Scientist: The target is the putative pterin-4-alpha-carbinolamine dehydratase from Marinicella: MNNSDTLETQCQPCQGGMNALSQDQIKSYMQTINPAWQYLPEAVSIKRSFNFKNFSKTMFFVNAVAAMADQQGHHPDVEFGYNYCRVRLTTHEAKGLTTNDFICAKKVDGLV

The starting antibody Fv, with its heavy (HC) and light (LC) chains each numbered sequentially, is: VH: EVQLVESGGGLVQPGGSLRLSCAASGFTISDHMMHWVRQAPGKGLEWVASILDGGRHKSYADSVKGRFTISADTSKNTAYLQMNSLRAEDTAVYYCARDGYYGDYFITIGMEYWGQGTLVTVSS VL: DIQMTQSPSSLSASVGDRVTITCRASQSDWIDVAWYQQKPGKAPKLLIYSTTSLASGVPSRFSGSRSGTDFTLTISSLQPEDFATYYCQQDFEAPFTFGQGTKVEIK

Structure prediction before any mutation:
Amino acid sequence: MNNSDTLETQCQPCQGGMNALSQDQIKSYMQTINPAWQYLPEAVSIKRSFNFKNFSKTMFFVNAVAAMADQQGHHPDVEFGYNYCRVRLTTHEAKGLTTNDFICAKKVDGLV
Amino acid sequence: EVQLVESGGGLVQPGGSLRLSCAASGFTISDHMMHWVRQAPGKGLEWVASILDGGRHKSYADSVKGRFTISADTSKNTAYLQMNSLRAEDTAVYYCARDGYYGDYFITIGMEYWGQGTLVTVSS
Amino acid sequence: DIQMTQSPSSLSASVGDRVTITCRASQSDWIDVAWYQQKPGKAPKLLIYSTTSLASGVPSRFSGSRSGTDFTLTISSLQPEDFATYYCQQDFEAPFTFGQGTKVEIK
């Protein structure tokens, strides 16, 4: 589709027919999410890190990400500590990035 | 307006002690990560210590662990660096710095606000 | 500890040139980098945080990028006011180590 930059508002179930995005598609979708997201071509993932003023706010954010991910049926890898939360998105079944990764990244951006 | 003013620098003999102050205005220091960064004459920047959450979380460079203590006094809105067992290599301009603004409870590690520095000279 | 190796140590360039300064991190995973500008006698000024994010009030000719363990500050068209020393810093987790600095001199 010539409008391949159009992003769904909800994640689609990961099924064997979902293909990894091309480099051109990734470049385009990266412009639809917060500039703080980094594309890691070697790991075929996108990631963003967040810092917080204290542990309670860290845990509040971690739980908000968890609730969003369960609702979408698409889950990031999450690492957190006292004042940080690190969110990494990829689609293991596609061995790459899919539109679900960018949908979830955009929803994480809405939690900020 | 955010401002940071360092004070307490001066000349001290090796093995001596000195306490630096960083008076903050325009924000509440317990809501932010505060840092001390030093720069020896003609040299680059060196991170020294950080404090978060009013002192509940602190970190130090290996070069100062056991000798320096970072602290904060929320009632005075001031951060401190207590420097003990000073060595010649501790001679530097010491800057205090604050994290970046990021909404109600998010912070950046990137040091958006800096004081003008205070000189510490450790010499016989 | 994450080591930040900055290069070059100095460079000379003309107004209008594209300037690139690189920091190499000693590991490849969860790393972010901040970039600072420092003029003689002044405190450092934040240019870039979180590897690619432009700090408030910083001209768009400054940009940050990453390729693997190599982090890059680019000045797309050097201006006379860009004469300064530039530092990278690992801004992800303590110790928040700085690079050695790059002095940019205008011809």

Colleague: Every structure and every gain, loss or tie here is computed rather than measured.

Scientist: Tell me what the first trial, LC I31T+S53L, does to affinity.

Colleague: It raises predicted affinity, giving a new incumbent. LC Ser53 has no steady contact, whereas leucine rests against target Pro35 and Ala36, plausibly adding hydrophobic burial. LC position 31 remains peripheral, though the two mutations aren't tested separately.

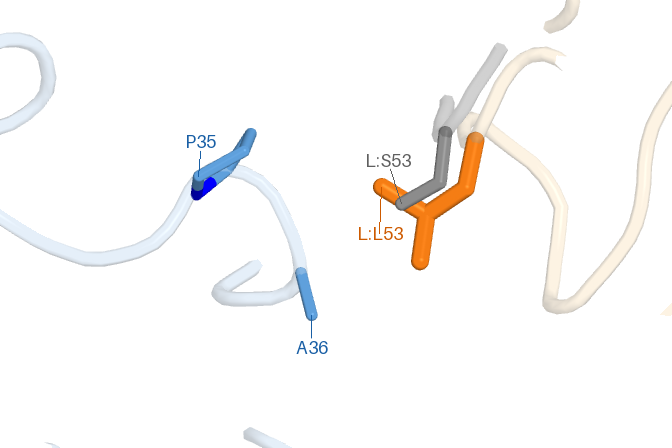
LC S53L beside target Pro35 and Ala36, with the old side chain gray, the new one orange and target residues blue. Throughout, dashed lines are the polar contacts of just the one model drawn; the text counts only contacts that most of the models share.

Scientist: True or false: HC H57V + LC D32N weakens binding.

Colleague: False; predicted binding barely shifts, so the incumbent stays. HC Val57 contacts target Tyr82 as histidine does. LC Asn32 keeps aspartate's hydrogen bond to target Gln38 and adds another to Ser49, without evident benefit.

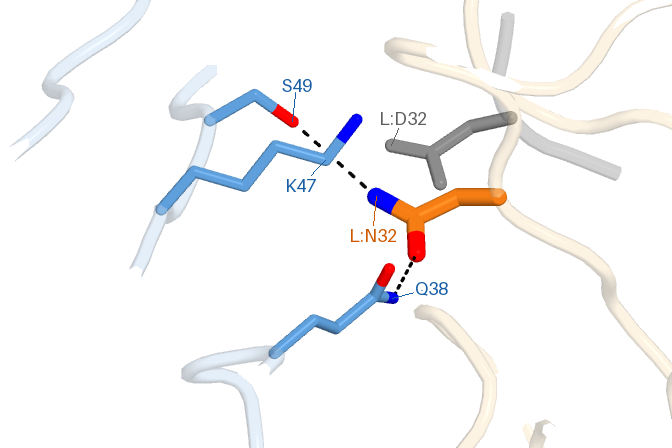
LC D32N with target Gln38, Lys47 and Ser49.

Scientist: Is HC I109K + LC L53E favourable?

Colleague: No, it is predicted to be unfavourable. HC Lys109 still lies against target Asn51, but LC Glu53 largely loses leucine's contact with target Pro35 and Ala36. A carboxylate probably suits that nonpolar patch poorly.

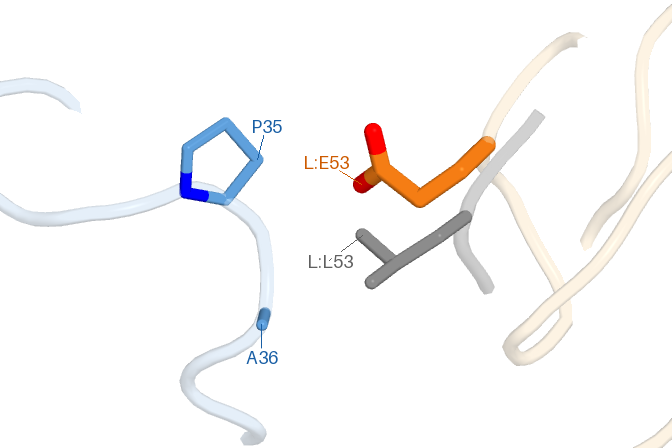
LC L53E with target Pro35 and Ala36.

Scientist: What does HC H32Y + LC F92H do to affinity?

Colleague: It raises modelled affinity, and both mutations carry forward. LC Phe92 lies against target Ser49, Asn51, Tyr84 and Arg86; histidine instead hydrogen-bonds to Glu79 and Arg86, suggesting this site rewards polar partners. HC position 32 makes no steady contact either way.

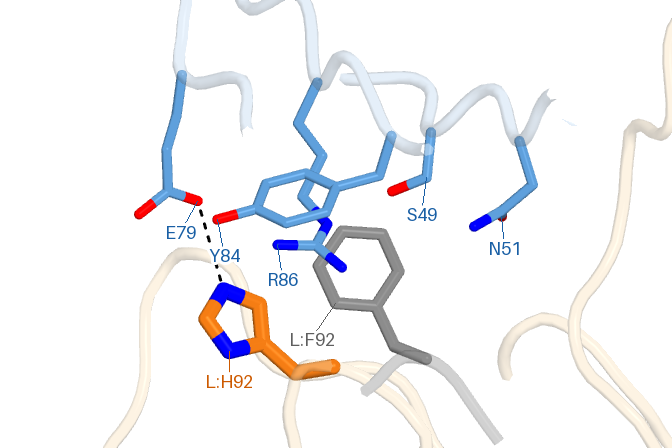
LC F92H among target Ser49, Asn51, Glu79, Tyr84 and Arg86.

Scientist: True or false: HC D53S + LC T31L weakens binding.

Colleague: True, in the prediction. HC Ser53 keeps aspartate's hydrogen bond to target Tyr82 but loses the packing against it. LC Leu31 lacks the backbone hydrogen bond to target Lys47 seen with threonine. Either loss could matter.

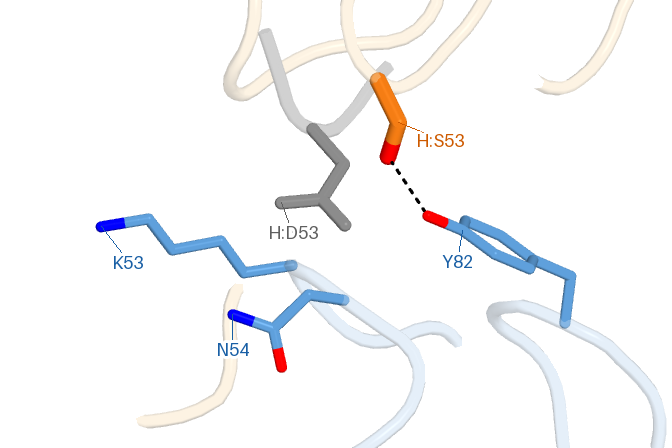
HC D53S near target Lys53, Asn54 and Tyr82.

Scientist: Could you say whether HC D31N + LC T52D is favourable?

Colleague: No, it is computed to be strongly unfavourable. Before and after, HC position 31 only grazes target Lys53, and LC position 52 only grazes target Pro35. The contacts don't explain the drop.

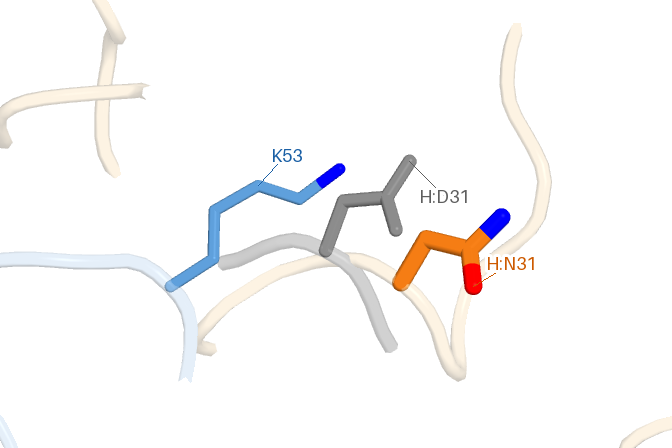
HC D31N near target Lys53.

Scientist: Tell me how HC L52F + LC L53V affects affinity.

Colleague: It lowers predicted affinity. HC Phe52 still meets target Tyr82 and Asn83, and LC Val53 still meets target Pro35 and Ala36. However, LC Thr31 and Asp32 lose their bonds to target Lys47, so the altered sizes may disturb the wider fit.

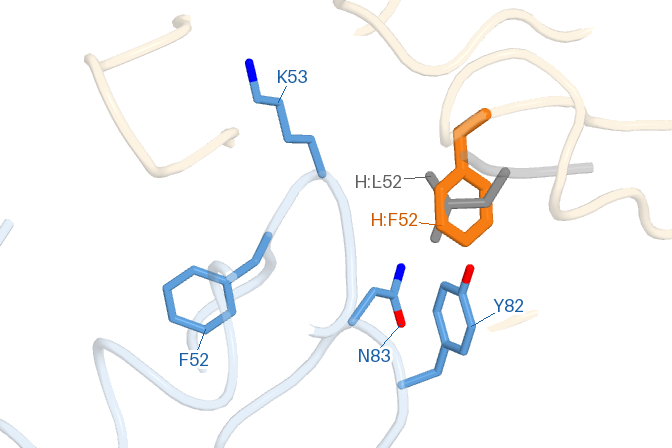
HC L52F with target Phe52, Lys53, Tyr82 and Asn83.

Scientist: True or false: HC F106H + LC W30R weakens binding.

Colleague: True, modelled binding weakens. LC Trp30 spans target Glu79, Arg86, Val87 and Arg88; arginine covers less and, despite a salt bridge to Glu79, brings positive charge beside Arg86. HC His106 touches target Phe50 instead of phenylalanine's partners, Asn51 and Phe52.

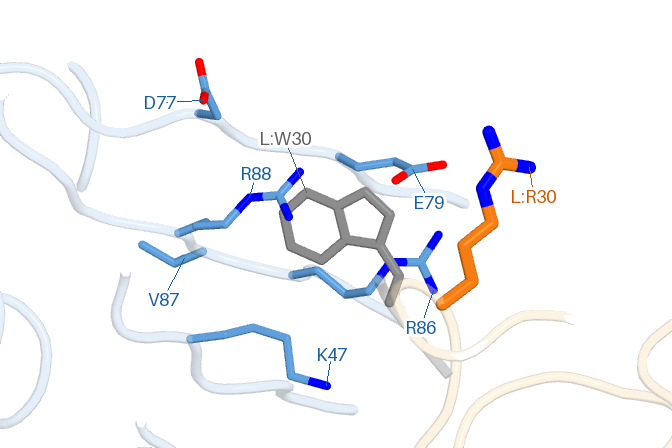
LC W30R among target Glu79, Arg86, Val87 and Arg88.

Scientist: Is HC H57L+I109R a favourable change?

Colleague: It is predicted to be neutral and isn't kept. HC Leu57 preserves contact with target Tyr82, and HC Arg109 with target Asn51. That apparent tolerance of positive charge hints that LC L53E caused the earlier loss alongside HC I109K.

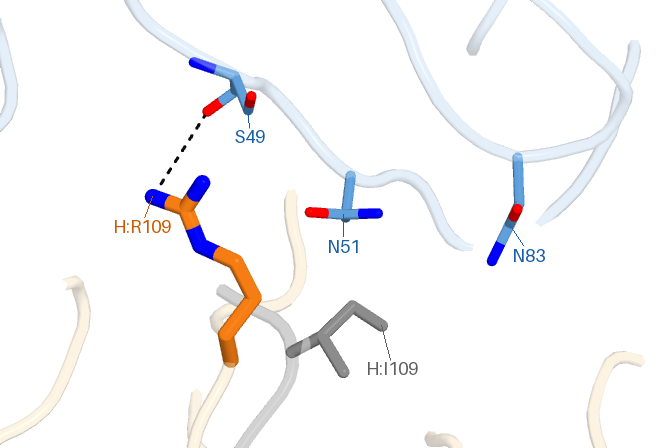
HC I109R near target Ser49, Asn51 and Asn83.

Scientist: What happens to affinity with HC D53G + LC D32E?

Colleague: Predicted affinity falls sharply. No reliable bound arrangement emerges, so the new contacts are unknown. In the incumbent, HC Asp53 engages target Tyr82, while LC Asp32 bonds to target Gln38, Ser49 and Lys47. Removing one side chain and lengthening the other may disrupt both sites.

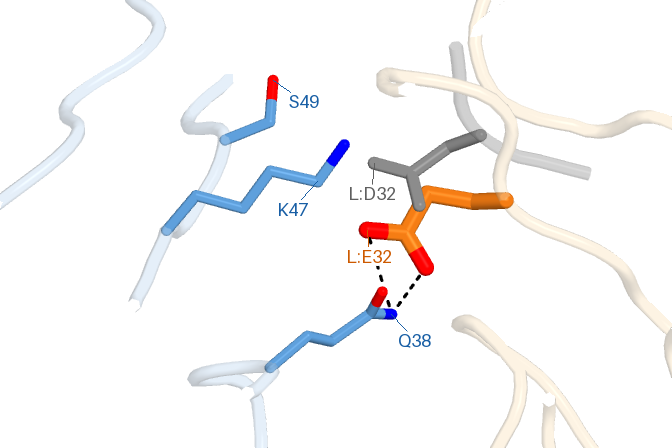
LC D32E with target Gln38, Lys47 and Ser49.

Scientist: True or false: HC D53N+Y105F weakens binding.

Colleague: True, and the predicted loss is large. HC Asn53 keeps the hydrogen bond to target Tyr82 but loses the packing and charge. HC Phe105 retains target Phe52 while exchanging Lys57 for Phe60. Every replacement of HC Asp53 so far fares poorly, though always with a second mutation.

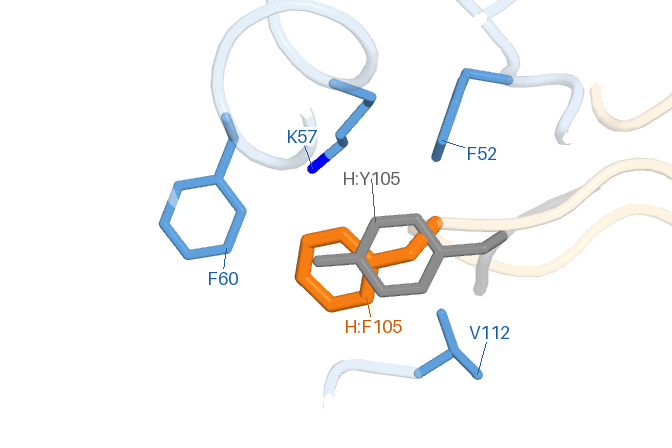
HC Y105F near target Phe52, Lys57, Phe60 and Val112.

Scientist: Would HC D31A+I107A be favourable?

Colleague: Neither favourable nor harmful in the prediction, so the incumbent stands. HC position 107 pairs backbone to backbone with target Asn51, which alanine can also do. HC Ala31, like aspartate, only brushes target Lys53.

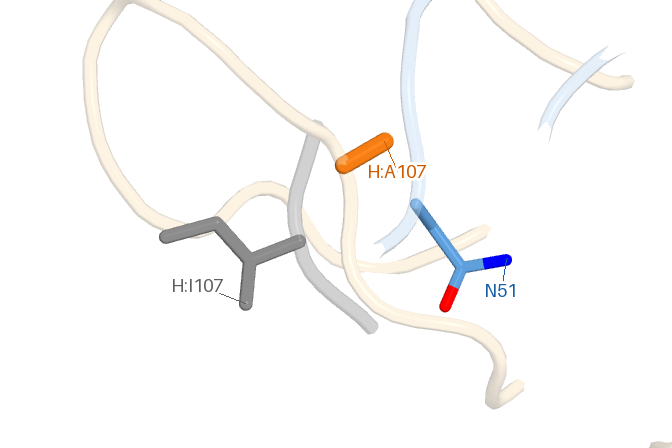
HC I107A beside target Asn51, with the old binder superimposed on the new pose.

Scientist: Tell me what LC T31Q+H92D does to affinity.

Colleague: It raises predicted affinity and becomes the incumbent. LC Asp92 trades histidine's hydrogen bonds to target Glu79 and Arg86 for a salt bridge to Arg86, a hydrogen bond to Ser49 and a backbone bond to Asn51. Charge pairing plausibly helps. LC Gln31 gives up threonine's backbone bond to target Lys47, and its own contribution is unclear.

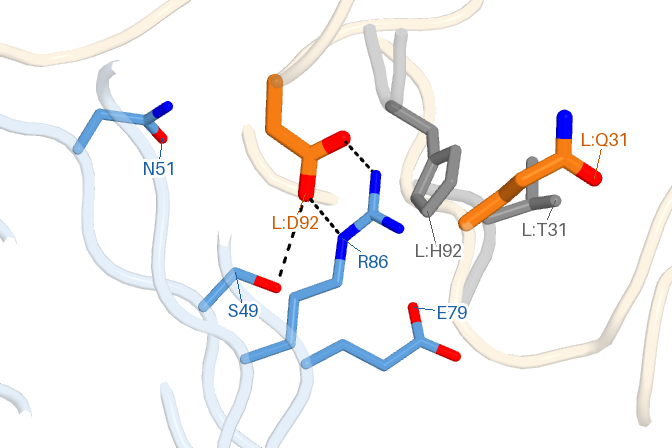
LC T31Q+H92D with target Ser49, Asn51, Glu79 and Arg86.

Scientist: True or false: HC M33Q + LC Q31T weakens binding.

Colleague: True, computed binding is far weaker. Old and new residues scarcely reach the target, but HC Tyr105 loses its backbone pairing with target Lys53 and its contact with Lys57. HC Met33 may support that loop, though this pair cannot establish it.

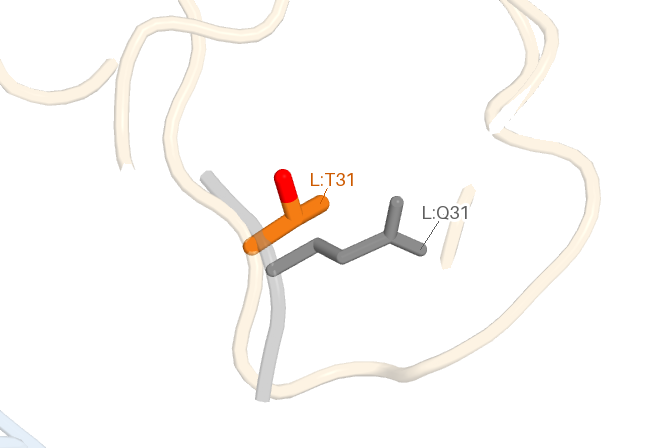
LC Q31T, with no target residue close enough to draw.

Scientist: Is HC D31E + LC T51P favourable?

Colleague: No, it is predicted to be markedly unfavourable. HC Glu31 remains marginal to target Lys53, and LC Pro51 keeps threonine's contact with target Gln38. Elsewhere, HC Tyr105 loses its backbone pairing and LC Trp30 loses some packing. Proline may strain its loop, but the direct contacts offer no explanation.

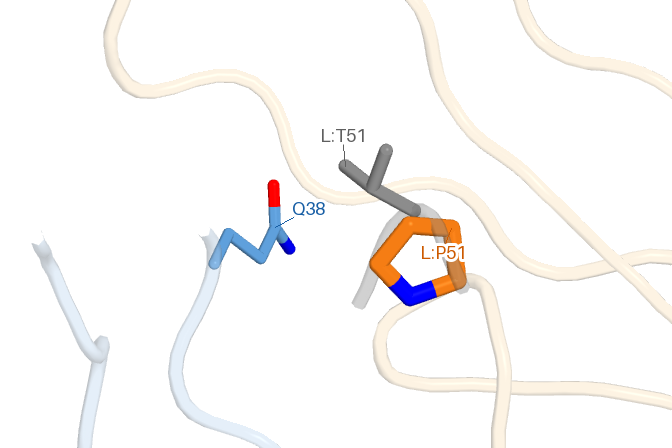
LC T51P beside target Gln38.

Scientist: What does LC W30I+D92H do to affinity?

Colleague: It lowers modelled affinity, and the pose shifts. LC Ile30 makes no steady contact where tryptophan covers target Asp77, Glu79, Arg86 and Arg88. LC His92 hydrogen-bonds to target Arg86 but loses aspartate's salt bridge. Both losses probably contribute.

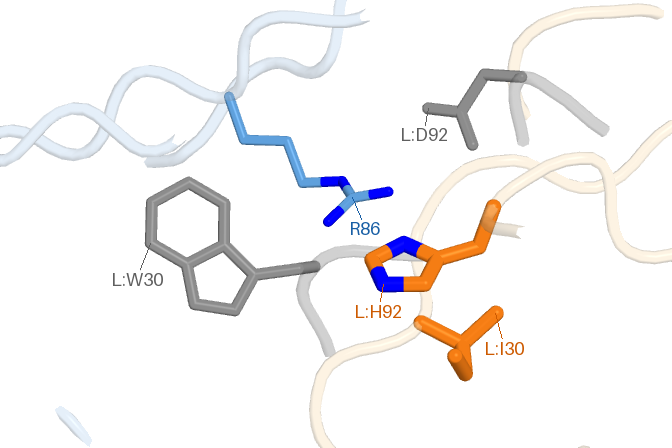
LC W30I+D92H near target Arg86, with the old binder superimposed on the new pose.

Scientist: Which design is best overall?

Colleague: The one carrying HC H32Y and LC I31Q+S53L+F92D, predicted to bind far better than the start: VH: EVQLVESGGGLVQPGGSLRLSCAASGFTISDYMMHWVRQAPGKGLEWVASILDGGRHKSYADSVKGRFTISADTSKNTAYLQMNSLRAEDTAVYYCARDGYYGDYFITIGMEYWGQGTLVTVSS VL: DIQMTQSPSSLSASVGDRVTITCRASQSDWQDVAWYQQKPGKAPKLLIYSTTLLASGVPSRFSGSRSGTDFTLTISSLQPEDFATYYCQQDDEAPFTFGQGTKVEIK

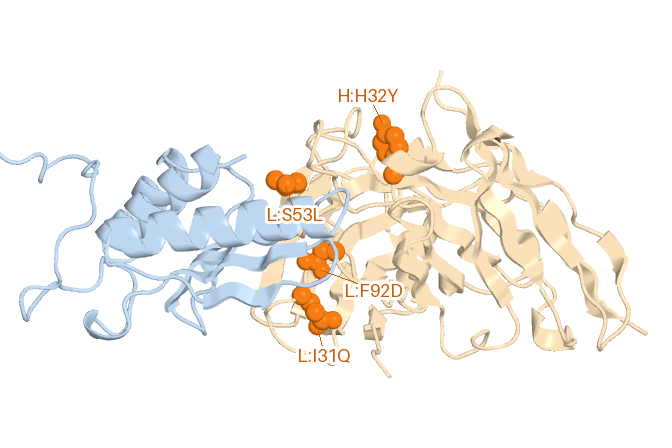
The final complex, target pale blue and binder pale orange, with side chains differing from the start as orange spheres.

Scientist: What does this target want from a binder?

Colleague: With the caveat that mutations come in pairs, the predictions favour acidic residues facing its basic strands: LC Asp92 and Glu93 at target Arg86, LC Asp29 at Arg88, and LC Asp32 at Lys47, although asparagine is tolerated there in an earlier design. They favour a broad aromatic, LC Trp30, across target Glu79, Arg86 and Arg88, and LC Leu53 on target Pro35 and Ala36.

They also favour keeping HC Leu52 and Asp53 against target Tyr82, HC Phe106 against target Phe50 and Phe52, and the backbone pairing of HC Tyr105 and Ile107 with target Lys53 and Asn51. Side chains at HC 57, 107 and 109 appear more forgiving.

The predictions discourage charge at LC 53, replacing LC Trp30 or HC Asp53, and assuming that peripheral residues such as HC Met33 or LC Thr52 are free to change.